# Design review: a nanobody against an Actinoplanes protein

The starting design is a 126-residue nanobody that sits on its target through its CDR3 loop. The target is a DNA polymerase ligase N-terminal domain-containing protein from Actinoplanes, possibly a single domain of it.

Target sequence: MEPAFVLHDHRKPRPHFDLRLEEDGVLRSWAVPRGLPTDPARNRLAVAVPDHDLDHLTYTDADKSIADIGWWQEEDRNDKRIVFTLHGRDGSHRYALIHTDGVNWLLHRTKEQPR

Starting design: QVQLQESGGGLVMTGGSLRLSCAVSGRTSSVKAMAWFRQAPGKEREFVSGMSLSDGSTYSADSVKDRFTISRDKTKNTVYLQMNSLKPEDTAVYYCAAAKIDSRRLLGVLAVYEYWGQGTQVTVSS

Folding the sequences together gives this model.
């Protein structure tokens, strides 16, 4: 199974990114104000938002464009975290989404990366 | 940085055959998938057939899967669309497209394709 992901570059209400992962027939979604982390030592905020239908995968408008698109692979999961690899336009990168409280998650770039 | 050039379009009678070519140049090592799309007048661009360049697997739209075949010549950096048993409803501008994503699930997803040719007209007459 190769579920899809999209990273939207979104200008409203303030400039931010939305990371969307296809799972169970919907796009499970997080607002990531600073985008995907590049440094394993510096996690970034991810705020869970309502799921979107699958048609949103390729949706764009004047305020929303596609920053990256591809497929994702779950590596590990428990009640608090999802470890996954994004296979996007410029290669494959591994991350963790770590639930902290309410809608707040941390988005972490793992130190070990796929080959 | 990647350039695509289609050729081989033209006028053909119903039931005839045509082979489209797409020459790929530039930074071709970044290309992981290739596809053909088409656009008839007044309609949106639609997926026709696609290929993963890593394993050669293909996927074609249901309306053409028994009649059209995508293939590749690695030595010429060229992708082909063999179109057989052509029908008037196949009339369209055909576009070659390339993507940096290699996934069978996404071969038919228009937004995945970052590089496009200018198109070649195929007209099928009665």
């Amino acid at each position: 199974m190769e579920p899809a992901f999209v990273l939207h570059d979104h200008r409203k209400p303030r400039p931010h990114f939305d990371l969307r992962l296809e799972e169970d027939g919907v796009l499970r979604s997080w607002a990531v104000p600073r985008g995907l982390p590049t440094d394993p030592a510096r996690n970034r905020l991810a705020v869970a938002v309502p799921d979107h239908d699958l048609d949103h995968l390729t949706y764009t408008d004047a305020d929303k464009s596609i920053a990256d698109i591809g497929w994702w692979q779950e590596e590990d999961r428990n009640d608090k975290r999802i470890v996954f690899t994004l296979h996007g336009r410029d290669g494959s990168h591994r991350y963790a989404l770590i639930h902290t409280d309410g809608v707040n998650w941390l988005l972490h770039r793992t130190k070990e990366q796929p080959r | 940085q990647v350039q695509l050039q289609e050729s081989g379009g033209g006028l053909v009678m119903t039931g005839g055959s045509l082979r489209l070519s797409c020459a790929v140049s530039g930074r071709t090592s970044s290309v992981k998938a290739m596809a053909w799309f088409r656009q008839a007048p007044g309609k949106e661009r639609e997926f026709v057939s696609g290929m993963s360049l890593s394993d050669g697997s293909t996927y074609s739209a249901d309306s053409v899967k028994d009649r059209f075949t995508i293939s590749r010549d690695k030595t010429k950096n060229t992708v082909y669309l063999q179109m057989n048993s052509l029908k008037p409803e196949d009339t369209a501008v055909y576009y070659c497209a390339a993507a940096k994503i290699d996934s069978r699930r996404l071969l038919g997803v228009l937004a995945v394709y970052e590089y496009w040719g200018q198109g070649t007209q195929v007209t099928v007459s009665s």

All structures and outcomes here are computed, not measured. Numbering runs sequentially along each chain, without an antibody scheme, and all mutations are in the binder.

Binder K100, R105 and E114 form salt bridges with target D90, E22 and R89, respectively. Binder I101, L106 and V112 cover a patch around target I69, G70 and G88, while binder A111 meets T58 on a target helix. Binder S103 rests against target W71 and hydrogen-bonds to target E2.

## Mutant 1: R to G at position 104, R to N at position 105

R104 only grazes target E2, while R105 lies against it and pairs with target E22. The mutant underperforms badly in silico and is dropped. It has no reliable pose, perhaps because asparagine cannot replace the salt bridge.

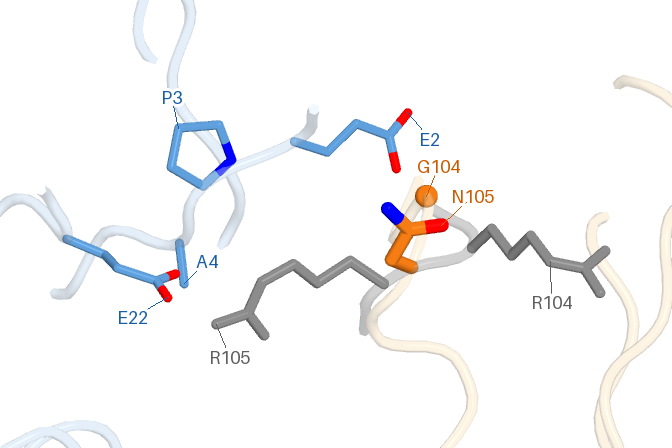
Positions 104 (R to G) and 105 (R to N) on the earlier pose near target E2 and E22, with old side chains gray, new ones orange and target residues blue. In every panel, a dashed line is a polar contact in that particular model; a bond that most other predictions lack is treated as absent in the text.

## Mutant 2: D to M at position 102, R to Y at position 105

D102 has marginal contact with target W71, and R105 bridges to target E22. These mutations are predicted to destabilize the complex severely, so the starting design stays. No dependable pose emerges, and the lost charge at 105 is again a suspect.

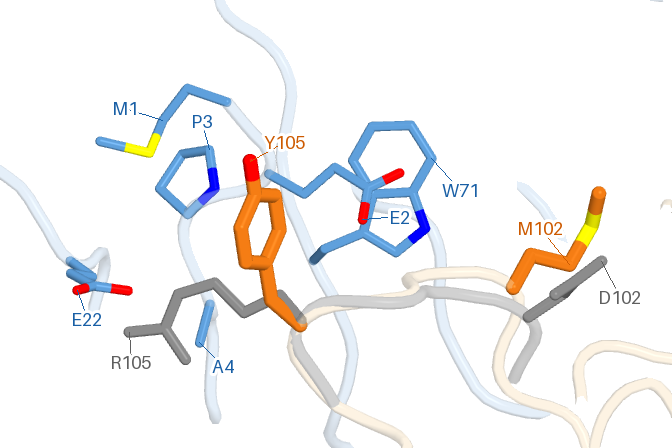
Positions 102 (D to M) and 105 (R to Y) on the earlier pose, near target E2, E22 and W71.

## Mutant 3: D to V at position 102, R to H at position 105

The same two residues, beside target W71 and E22, change again. In silico, the mutant falls far below the starting design and is discarded. Its placement is uncertain, but histidine, shorter and mostly neutral, is probably a poor substitute for arginine.

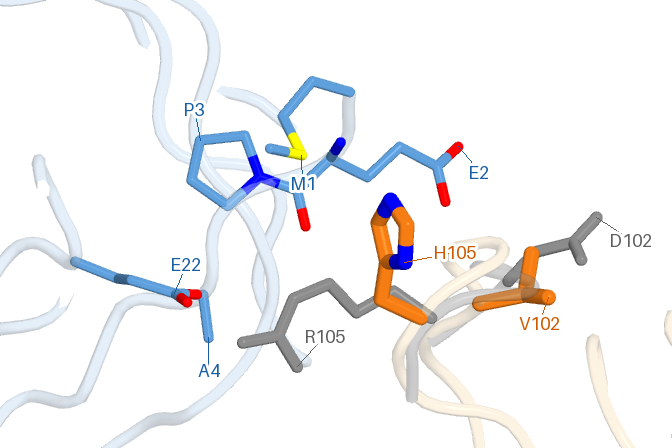
Positions 102 (D to V) and 105 (R to H) on the earlier pose, near target E2 and E22.

## Mutant 4: I to Y at position 101, L to R at position 106

I101 covers target G70, G88 and R89, and L106 also meets target G70. A large predicted destabilization rules the pair out. Without a trustworthy pose, added bulk and added charge both remain possible causes.

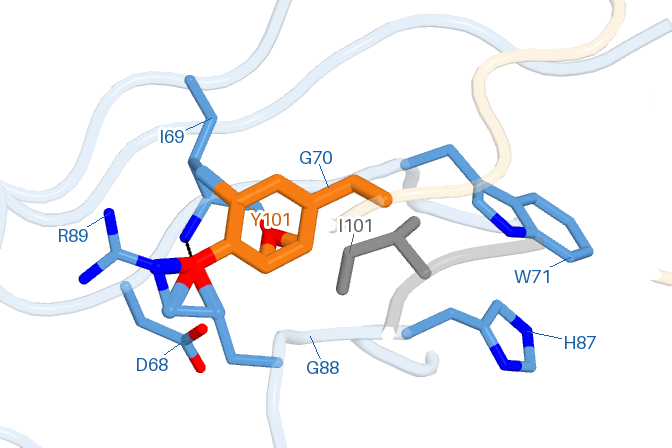
I to Y at position 101, with target G70, G88 and R89.

## Mutant 5: L to Y at position 106

L106 rests on target G70 alone. The mutant outperforms the starting design in silico and becomes the best design so far. Y106 reaches target L57, T58, I69 and G70 and hydrogen-bonds to the G70 backbone, while binder V109 gains contact with target T58. This wider coverage may outweigh the loss of some binder I101 packing and the binder S103 hydrogen bond.

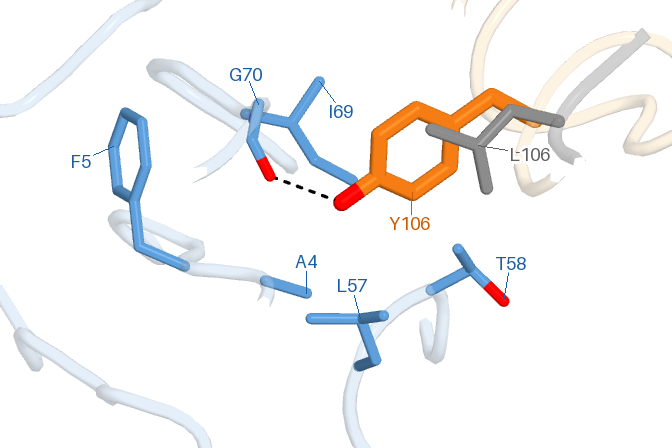
L to Y at position 106, with the old binder laid onto the new pose near target L57, T58, I69 and G70.

## Mutant 6: Y to V at position 106

Y106 spans the target's helix and its strand at I69 and G70. Valine is predicted to destabilize the complex greatly, so tyrosine stays. The pose is unresolved, though a short, beta-branched side chain plausibly cannot reach this surface.

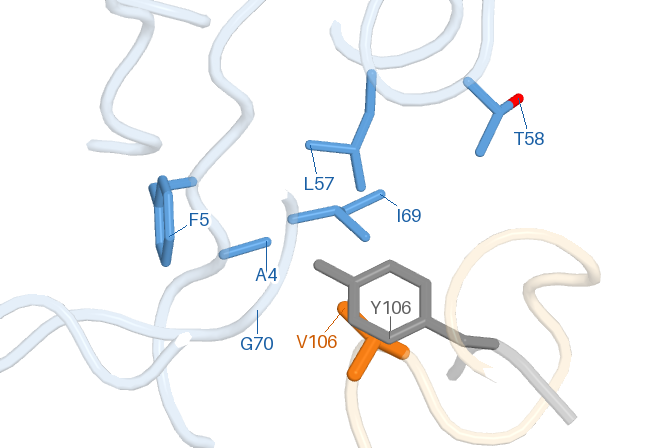
Y to V at position 106, with target L57, T58, I69 and G70.

## Mutant 7: S to Y at position 103, E to V at position 114

S103 now has no lasting contact, and E114 forms a salt bridge with target R89. Together the mutations are predicted to stabilize the complex, and both are carried forward. Y103 lies against target M1, E2, A4 and W71 and hydrogen-bonds to the E2 and A4 backbone. V114 still touches target R89, without the salt bridge. The tyrosine's contacts suggest an explanation, but neither mutation is tested alone.

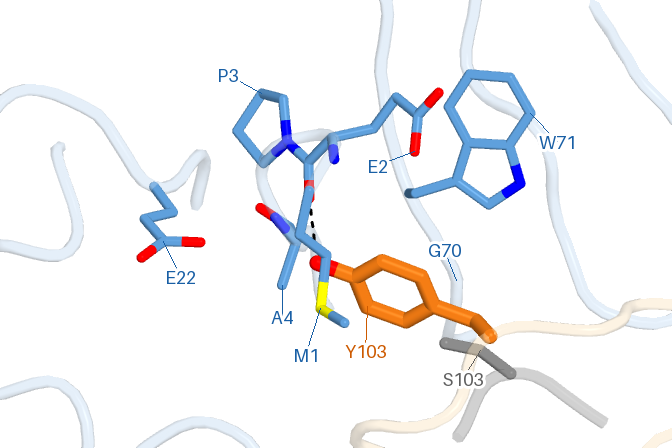
S to Y at position 103, with target M1, E2, A4 and W71.

## Mutant 8: Y to M at position 106, A to G at position 111

Y106 contacts target T58, I69 and G70 and bonds to the backbone of target F5 and G70. A111 touches target I66, and its backbone bonds to target R89. The mutant underperforms by a wide margin in silico and is not kept. M106 meets target L57 and I69 without hydrogen bonds, and G111 retains only its backbone bond. Lost packing or a looser loop could be responsible.

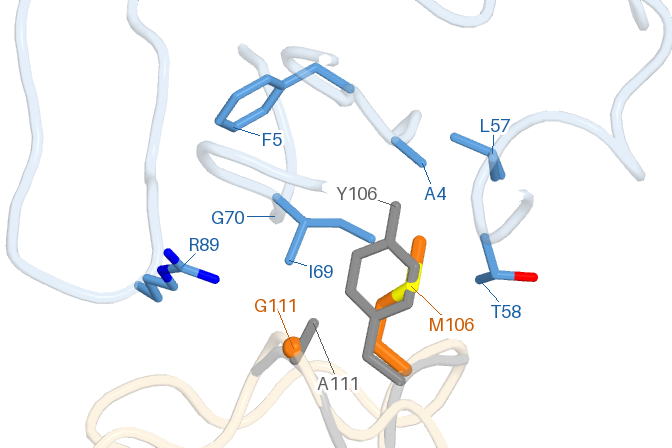
Positions 106 (Y to M) and 111 (A to G), with target L57, I69, G70 and R89.

## Mutant 9: K to R at position 100, R to Y at position 105

K100 pairs with target D90, while R105 pairs with target E22 and touches target M1. The prediction is a much less stable complex, leaving the best design so far unchanged. Both new residues merely brush the target, and binder Y103 loses its hydrogen bonds. Losing both salt bridges probably unsettles the loop.

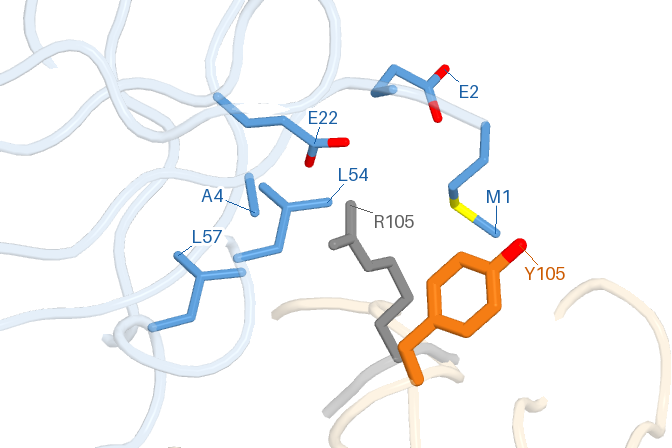
R to Y at position 105, with target M1, E2 and E22.

## Mutant 10: Y to K at position 103, R to L at position 105

Y103 engages the target's N-terminus and W71, and R105 engages target M1 and E22. This mutant underperforms in silico and is set aside. K103 only skims target E2 and W71, while L105 moves onto target L57. That contact apparently cannot repay the missing ring and salt bridge.

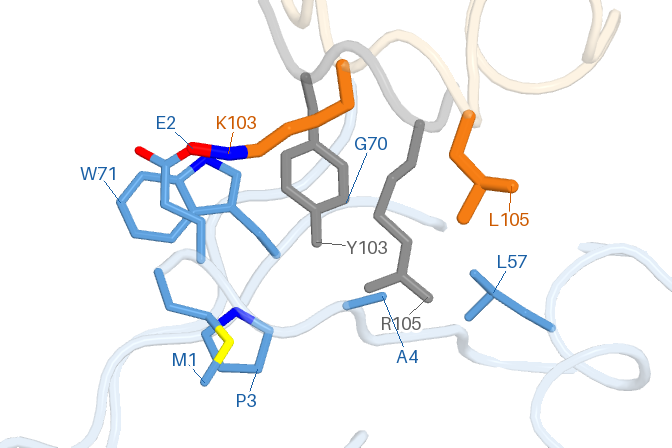
Positions 103 (Y to K) and 105 (R to L), with target E2, L57 and W71.

## Mutant 11: K to E at position 100, Y to I at position 106

K100 bridges to target D90, and Y106 contacts target F5, T58, I69 and G70. The pair is predicted to destabilize the complex and is dropped. E100 hardly reaches target R89 and D90, and I106 keeps only target I69. Charge repulsion and reduced packing may both contribute.

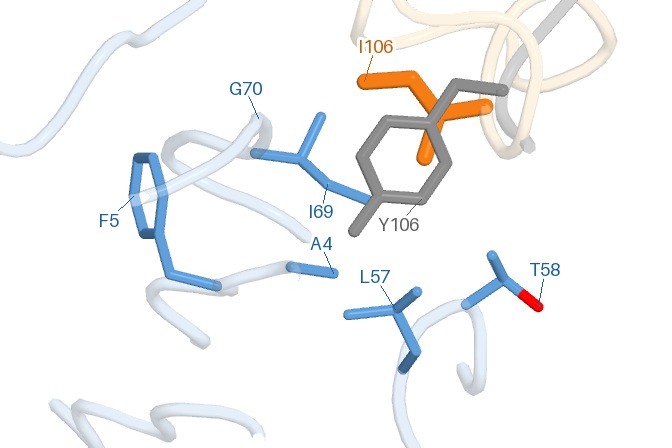
Y to I at position 106, with target F5, T58, I69 and G70.

## Mutant 12: S to T at position 57, Y to L at position 106

S57, in CDR2, makes no persistent contact, whereas Y106 packs across the target's helix and strand and bonds to its backbone. In silico, the mutant outperforms the best design so far and replaces it. T57 stays clear of the target, L106 sits on target I69 and G70, and binder Y103 gains target G70. The contacts do not readily explain this gain. Tyrosine at 106 may matter less once Y103 is present, but an effect of T57 cannot be excluded.

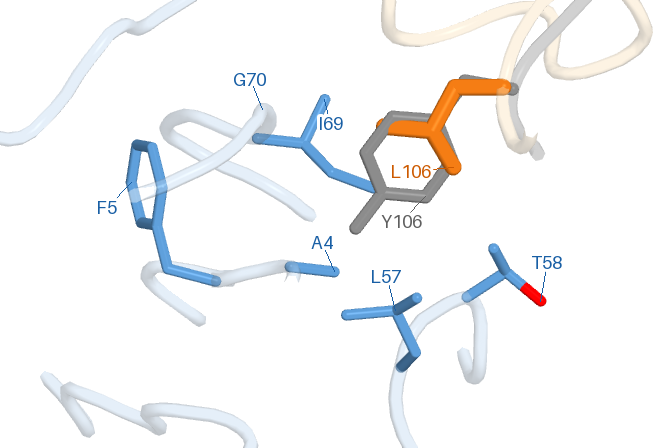
Y to L at position 106, with target F5, T58, I69 and G70.

## Mutant 13: Y to S at position 103, V to R at position 109

Y103 covers target M1, E2, A4, G70 and W71, and V109 touches target T58. Strong destabilization is predicted, and neither mutation is kept. S103 only grazes target W71, while R109 still meets target T58. Losing the ring is a plausible cause, although the new charge could also hurt.

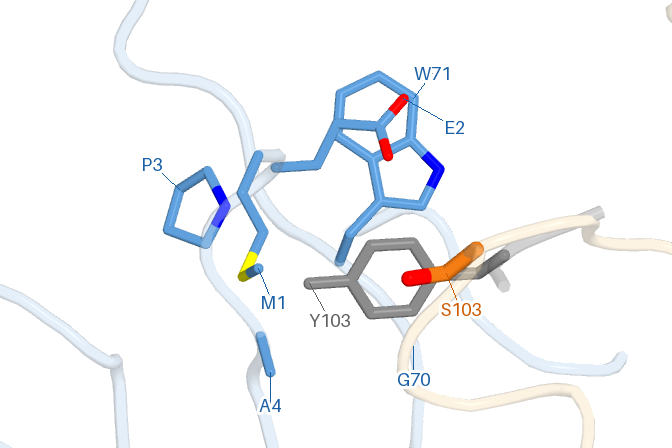
Y to S at position 103, with target M1, E2, A4, G70 and W71.

## Mutant 14: R to P at position 104, L to E at position 110

R104 brushes target M1, and L110 has no regular partner. Predicted stability is about the same, and the mutant is not adopted. Neither new residue holds a contact, which suggests both positions are peripheral.

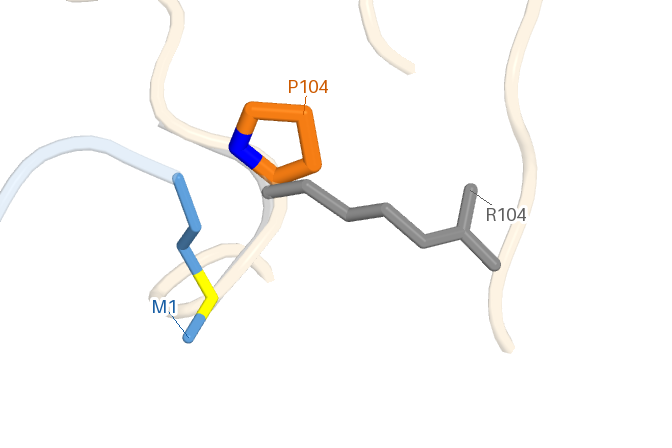
R to P at position 104, with target M1.

## Mutant 15: L to E at position 110

L110, which lies off the interface, now changes alone. The mutant roughly matches the best design so far in silico and does not replace it. E110 also stays out of contact, probably leaving its charge in solvent.

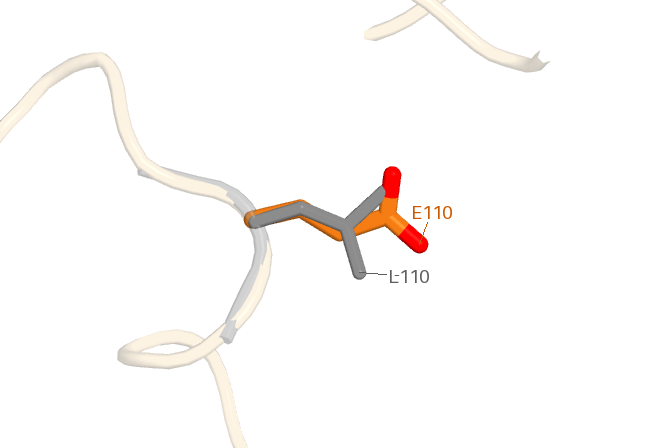
L to E at position 110, with no target residue near enough to draw.

## The final design and what the target wants

Mutant 12 is the best overall and far outperforms the starting design in silico. It carries S to T at position 57, S to Y at position 103 and E to V at position 114, with leucine restored at 106.

Final design: QVQLQESGGGLVMTGGSLRLSCAVSGRTSSVKAMAWFRQAPGKEREFVSGMSLSDGTTYSADSVKDRFTISRDKTKNTVYLQMNSLKPEDTAVYYCAAAKIDYRRLLGVLAVYVYWGQGTQVTVSS

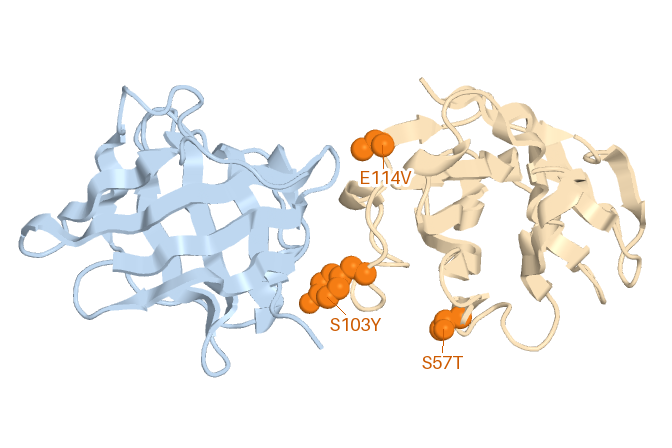
The final complex, with the target pale blue, the binder pale orange and side chains that differ from the start as orange spheres.

The predictions favor a CDR3 with two positive anchors, K100 facing target D90 and R105 facing target E22. They also favor tyrosine at 103, packed against target W71 and hydrogen-bonded to the target's N-terminal backbone. Position 106 suits leucine or tyrosine over target I69 and G70, with the preference apparently depending on the surrounding sequence. Nonpolar binder residues I101, V109, A111 and V114 complete the confidently modelled interface, against target T58, I66, G88 and R89.

The predictions argue against valine at 106, and against replacing K100, Y103 or R105, although those three are only ever replaced alongside another mutation. Binder positions 104 and 110 appear to leave room for change.